# Reading the interface between a minibinder and a hemerythrin domain protein

The starting design was an 89-residue minibinder that lay with its second and third helices against a hemerythrin HHE cation binding domain-containing protein from Flavobacteriaceae.

Target sequence: MISQKPLKRIKELQPLSHDHHHGLQLCWKIKTAFSKNIDLKRIKNYINWFYKTHLKSHFELEEKFVFSVLGSANEFVEQALSDHYKLTKLFTEENDLEQTFKNIAELLEQHIRFEERTLFPEIQKIASASQLADISKFHSDENFIENNTDVFWL

Starting binder: QLEELIKLVKNFDFDELWEFFEKEMEKFMEKVEEIRRKAKKNGNGSGGDEELDEEIEKLYQKYQQMQWRMFKAYFLQQDLEEEEEESSQ

Backbone model:
Amino acid sequence: MISQKPLKRIKELQPLSHDHHHGLQLCWKIKTAFSKNIDLKRIKNYINWFYKTHLKSHFELEEKFVFSVLGSANEFVEQALSDHYKLTKLFTEENDLEQTFKNIAELLEQHIRFEERTLFPEIQKIASASQLADISKFHSDENFIENNTDVFWL
Amino acid sequence: QLEELIKLVKNFDFDELWEFFEKEMEKFMEKVEEIRRKAKKNGNGSGGDEELDEEIEKLYQKYQQMQWRMFKAYFLQQDLEEEEEESSQ
Repeated sequence: MISQKPLKRIKELQPLSHDHHHGLQLCWKIKTAFSKNIDLKRIKNYINWFYKTHLKSHFELEEKFVFSVLGSANEFVEQALSDHYKLTKLFTEENDLEQTFKNIAELLEQHIRFEERTLFPEIQKIASASQLADISKFHSDENFIENNTDVFWL
Repeated sequence: QLEELIKLVKNFDFDELWEFFEKEMEKFMEKVEEIRRKAKKNGNGSGGDEELDEEIEKLYQKYQQMQWRMFKAYFLQQDLEEEEEESSQ
């Protein structure tokens, strides 16, 4: 049987996988908050910060420089764009917060795993050197800086 | 320590790597709950909860720093392996 290869992520896409790690941590923080019956407003404050500070720009970079490698007619790009639209609506929703947060945790995890398992490997197969250079140029190499003002998940 | 953890995960795909981190976070949270449970049995002062929370937050930050270093080292290991494959062609 052919052995499973480890996850291969080219250097130009690694910062996006770093963003995905923090996105999965957000999903974990939301689930943990529900198990601890944390006040929904505390969760909403963190979600607003996360979206405004990190996720919105992550989506914008992907849409402009990453998805364009495959093109807007590509079925995986169509799925990813649909996910971005749904997630943006969920992250900016002010009503029905309990269900909204459950939907965020589920959809964000599914979306991240789809990008890592399916979309990014396809991009790595065909991206030109110039397309990869654009991704590297426009993704800030800043590390994620945690918001420690309310660590509600502890 | 870190080198041993990198060796453990170096062949993981992304899902397996995240499952590893998720399991480690669950272990950490169990430890936190045990620390809180023991503190309640030993103490009865109202001010102790805030000092305990600060101590737990510091422990959490140290734990997160280790996971982040491990995650970054995981990709560095892949870069080194790719260089070896290219030079062997």

The binder's helix 2 ran across target His21, Leu24 and Trp28 and reached target Arg113 and Arg117. Helix 3 stretched from the target's C-terminal loop, at Trp153 and Leu154, toward its His18 and Gln14. All structures and binding outcomes here were computed, and none was checked by experiment. Each candidate was made from, and compared with, the best design so far, called the template.

## The two ends of helix 3 and their surroundings

The first candidate combined M29W and Y60V. Binder Met29 had rested against target Trp28 and Leu154, while binder Tyr60 had touched target Leu154 and hydrogen-bonded to Trp153. Predicted affinity fell sharply. The new tryptophan kept the methionine's partners and added target Trp153, but the valine made no lasting contact and the binder shifted. Either lost aromatic surface at position 60 or crowding at 29 could have been responsible.

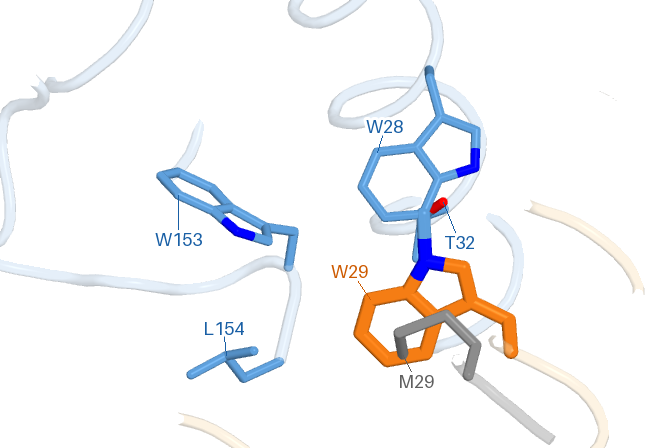
M29W beside target Trp28, Trp153 and Leu154, with the old side chain gray, the new one orange and target residues blue. Only one of the repeated predictions is pictured each time, with dashes for its possible hydrogen bonds; a bond that most other predictions lack is treated as absent in the text.

Y60W changed the same tyrosine and came with F75M, where the phenylalanine had touched target Arg9, Gln14 and His18. In this variant, the binder's predicted hold was stronger, and it became the template. Binder Trp60 gave up the hydrogen bond but reached target Trp28 as well as Trp153 and Leu154, while binder Met75 traded target His18 for Ser17. The broader ring plausibly covered the hydrophobic patch better, although neither substitution could be credited alone.

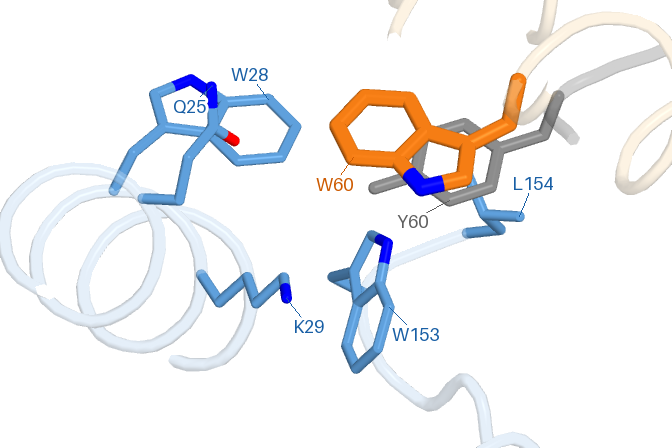
Y60W among target Trp28, Trp153 and Leu154.

## The start of helix 2

D13S altered the loop just before helix 2. Binder Asp13 had hydrogen-bonded to target Gln4 in the starting design but had no stable partner in the template. The variant was predicted to gain affinity, and D13S was carried forward alongside Y60W and F75M. The serine also lacked a partner, while binder Gln67 gained a hydrogen bond to target His21. No contact at position 13 explained the gain.

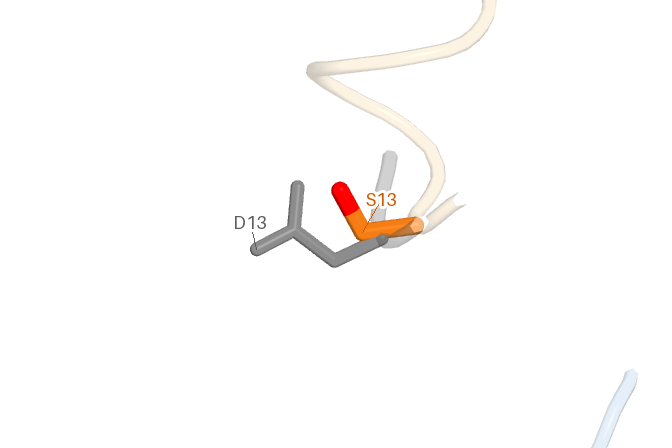
D13S, with no target residue near enough to draw.

W18F reduced a helix 2 ring that had lain against target His21, Leu24, Gln25 and Arg113. Here the substitution greatly lowered predicted binding. Phenylalanine no longer reached Arg113, the pose moved, and binder Trp60 lost target Trp28. The larger indole was probably needed to span these two helical segments of the target.

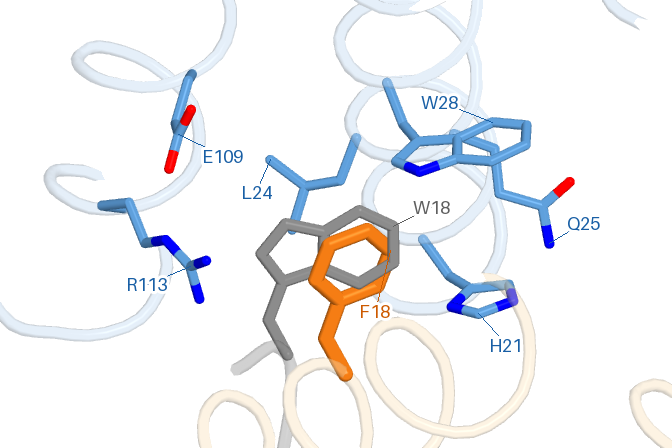
W18F with target His21, Leu24, Gln25 and Arg113.

## The acidic tail and the target's helical face

E81D and E85D shortened two acids in the binder's tail, where Glu81 had formed a salt bridge with target Lys5 and binder Glu85 no longer had a regular partner. The pair weakened modelled binding. Binder Asp81 only grazed target Lys8, binder Asp85 stayed free, and the pose shifted. Aspartate kept the charge but perhaps lacked the reach.

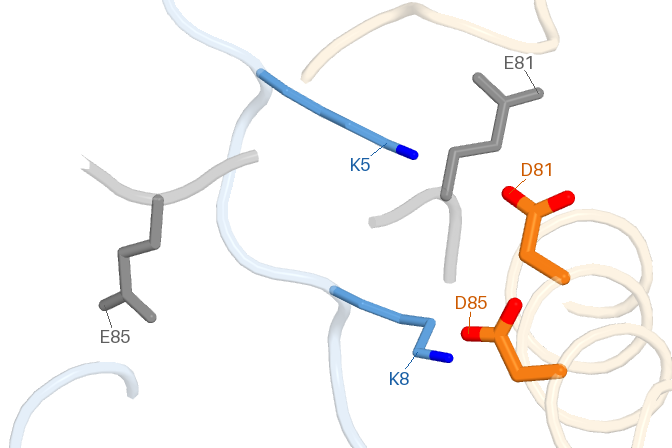
E81D and E85D near target Lys5 and Lys8, with the old binder overlaid on the new pose.

W68E replaced a helix 3 tryptophan that had covered target His18, His21 and His22. When it came to this substitution, predicted binding stayed about where it was, and the template was retained. In a shifted pose, the glutamate hydrogen-bonded to His18 and His22. Histidine can partner both rings and polar groups, so the new bonds may have offset the lost packing.

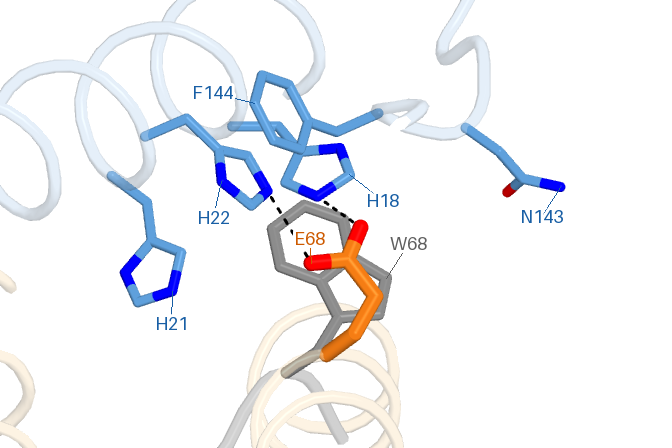
W68E beside target His18, His21 and His22.

F14V removed a ring early in helix 2 that had nestled against target Leu24, Ile112 and Glu116. Computed affinity dropped steeply. Valine touched only target Leu7 as the binder moved, suggesting that it was too short to fill this largely hydrophobic site.

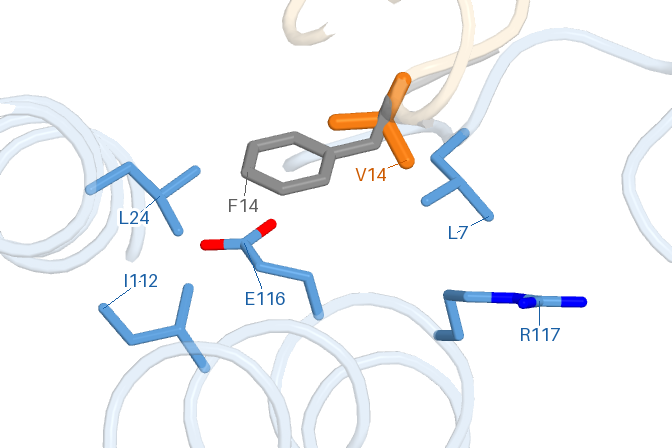
F14V with target Leu7, Leu24, Ile112 and Glu116.

Q64M exchanged a helix 3 glutamine that had hydrogen-bonded to target Gln25. The binder's modelled hold was essentially unchanged, and the substitution was not kept. Methionine merely brushed Gln25, and in the adjusted pose binder Tyr74 bonded to the backbone of target Leu7. The original bond seemed dispensable or readily replaced.

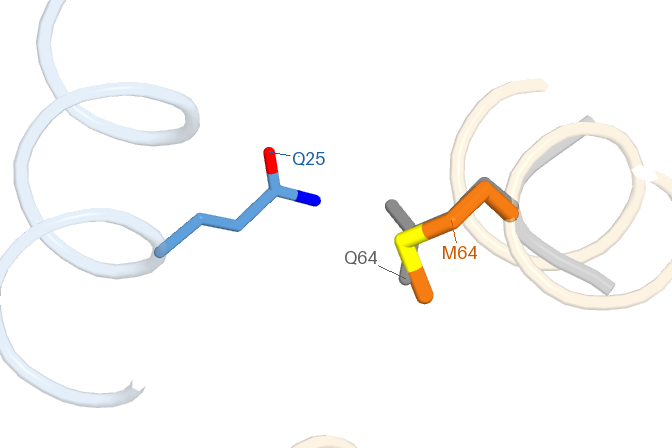
Q64M next to target Gln25.

## Along helix 2 and out to the tail

E24Q and E82I removed charges from helix 2 and the tail, at positions without persistent target contacts. The variant was expected to keep roughly the template's affinity and was not adopted. Neither new side chain engaged the target, which probably explained the tolerance.

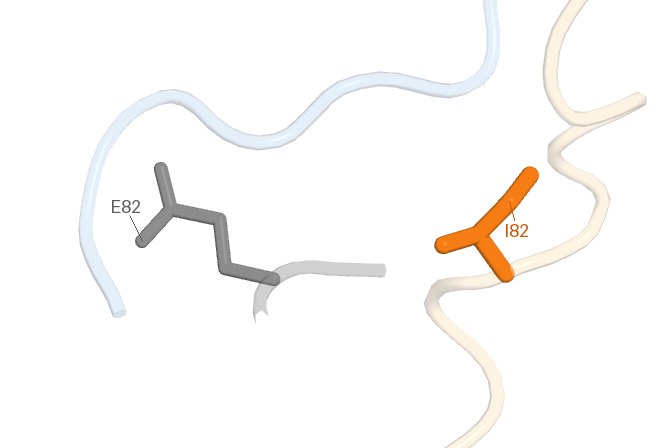
E82I, with the old binder overlaid on the new pose and no target residue near enough to draw.

M25V altered the middle of helix 2, where methionine had leaned on target Gln25 and Trp28. Here predicted binding was lowered severely. The binder took a different pose, with the valine against target Leu154. A short, branched side chain apparently could not reproduce methionine's flexible reach, and valine also tends to suit helices less well.

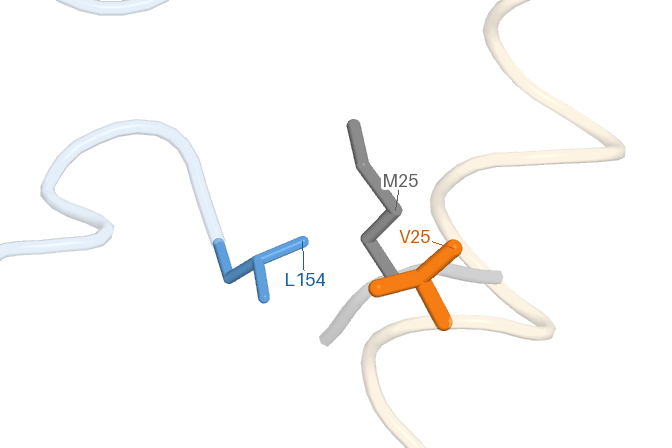
M25V near target Leu154, with the old binder overlaid on the new pose.

R36V replaced a helix 2 arginine that had hydrogen-bonded to the backbone of target Leu154 while lying near the similarly charged target Lys36. The substitution greatly weakened computed binding. Valine found no partner, and binder Glu57 lost target Val151. The bond to the target's last residue was probably worth more than any relief from repulsion.

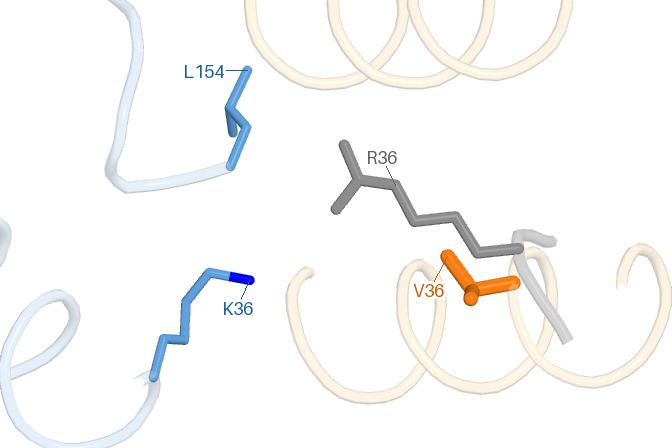
R36V beside target Lys36 and Leu154.

E86K reversed a charge in the tail, at a position with no regular target contact. As for predicted binding, it stayed at about the same level, and the template stood. The lysine was equally unengaged, suggesting that charge there mattered little.

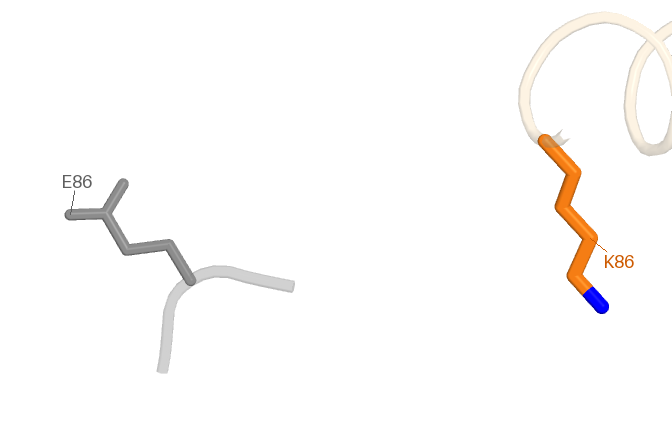
E86K, with the old binder overlaid on the new pose and no target residue within drawing range.

D15N and F28Y both lay in helix 2. Binder Asp15 had formed salt bridges with target Arg113 and Arg117, whereas binder Phe28 had scarcely met target Leu154. Predicted affinity went far down. The variant could not be placed reliably, so its contacts were unknown. Neutralizing the arginines' partner was a plausible cause, but the tyrosine could not be excluded.

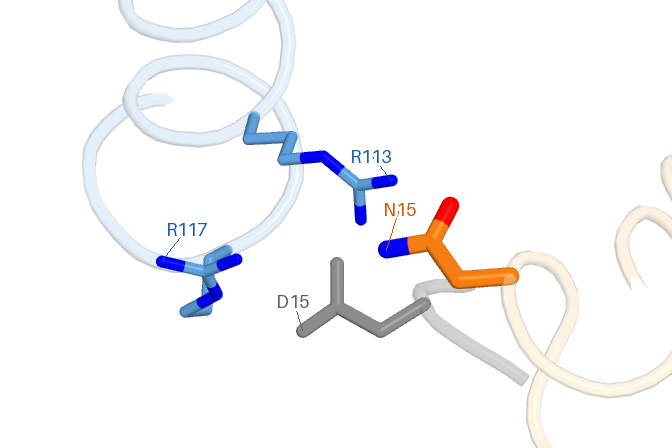
D15N near target Arg113 and Arg117, with the variant overlaid on the earlier design's pose.

## Around target His21, Trp28 and the terminal loops

F21L changed a helix 2 phenylalanine that had rested on target His21. The binder's predicted hold was much weaker. Leucine made only glancing contact, and binder Gln67 also lost that histidine. A flat aromatic face probably suited the histidine ring better than a branched aliphatic group did.

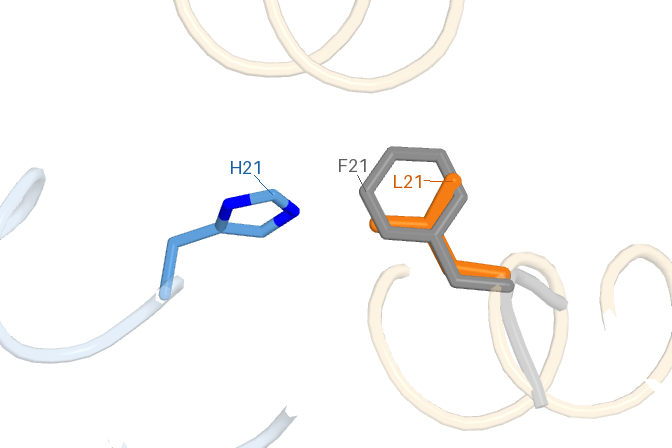
F21L beside target His21.

W60E put an acid in helix 3 where tryptophan had contacted target Trp28, Trp153 and Leu154. The variant was predicted to lose a great deal of affinity. Glutamate retained only Leu154. The same exchange had been tolerated at binder position 68, but this hydrophobic patch presumably offered a carboxylate little in return for the lost ring.

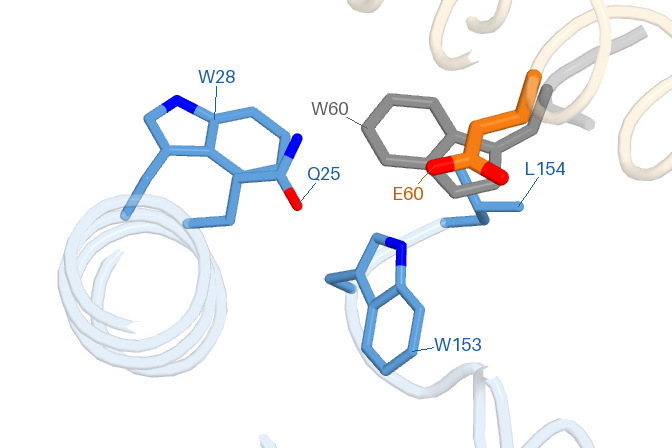
W60E among target Trp28, Trp153 and Leu154.

L76I and E81L both lay beyond helix 3. Binder Leu76 had skimmed target Gln14, and binder Glu81 had paired with target Lys5. Together the substitutions weakened predicted binding. Neither new residue held a contact, and the pose shifted. Losing the salt bridge may have mattered, as with E81D, though position 81 was never changed alone.

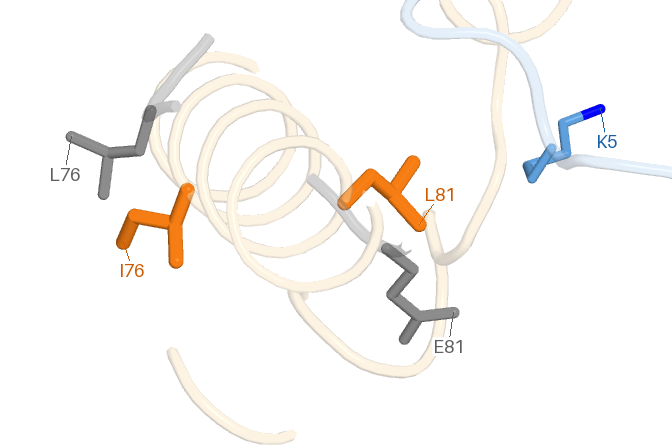
E81L and L76I with target Lys5, the old binder overlaid on the new pose.

I56A and F71I altered helix 3, where the isoleucine had touched target Leu154 and the phenylalanine had covered target Ser17, His18 and His21. For this pair, modelled binding got much worse. Alanine made no lasting contact, and in a shifted pose binder Ile71 met target His18, His22 and Asn143. Reduced packing at either site could have unsettled the helix.

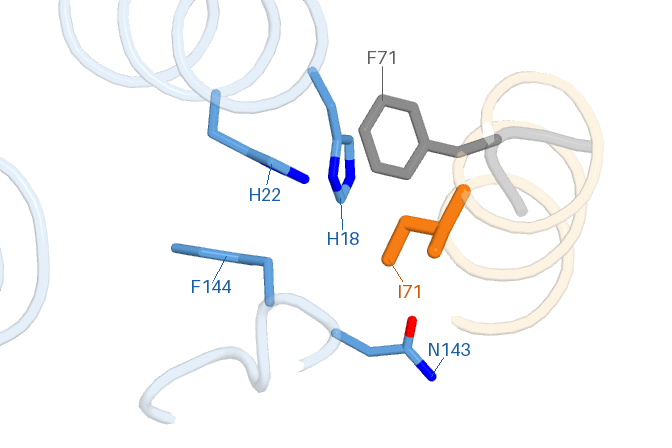
F71I near target His18, His22 and Asn143, with the old binder overlaid on the new pose.

M29F replaced the helix 2 methionine lying against target Trp28 and Leu154. Computed affinity came out far lower. Phenylalanine left both partners for target Lys36, and the binder shifted. The site seemed to prefer a slim, flexible chain to a rigid ring, a reading also consistent with the candidate containing M29W.

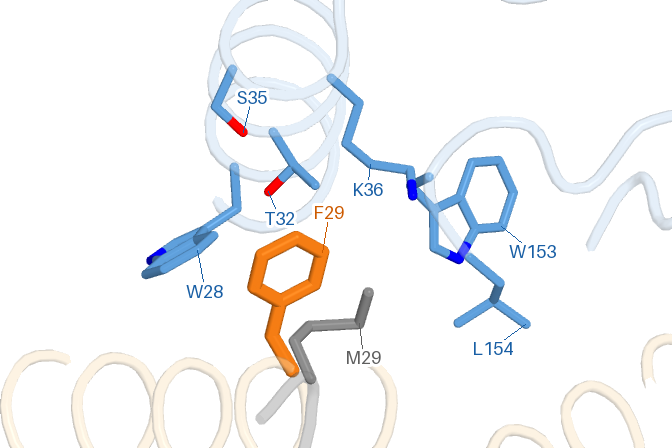
M29F with target Trp28, Lys36 and Leu154.

## The interface as a whole

The best design overall carried D13S, Y60W and F75M. It was predicted to bind far better than the starting design, and its interface was modelled with confidence.

Final binder: QLEELIKLVKNFSFDELWEFFEKEMEKFMEKVEEIRRKAKKNGNGSGGDEELDEEIEKLWQKYQQMQWRMFKAYMLQQDLEEEEEESSQ

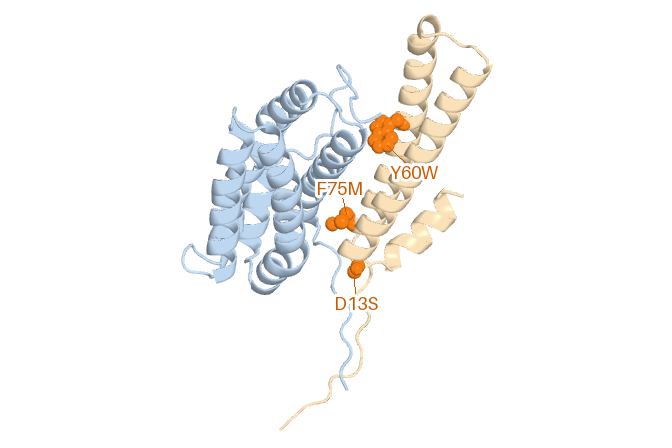
The whole final complex, with the target pale blue, the binder pale orange and side chains that differ from the start as orange spheres.

The predictions favored aromatic binder residues along the target's helical face: Phe14 against target Leu24 and Ile112, Trp18 spanning target His21 to Arg113, and Phe21 on target His21. Around target Trp28 and the C-terminal loop, they favored flexible methionines at binder positions 25 and 29, a large ring at 60, and an arginine at 36 reaching the target's backbone. Serine was preferred at 13 for no evident local reason. Support for binder Asp15, Ile56, Phe71, Met75 and Glu81 was less direct, coming from paired substitutions.

Binder positions 24, 64, 68, 82 and 86 accepted the changes tried without clear gain or loss. The changes to avoid, according to the predictions, were shrinking the hydrophobic anchors, putting a ring at 29 or an acid at 60, and probably removing the acidic partners of target Arg113, Arg117 and Lys5.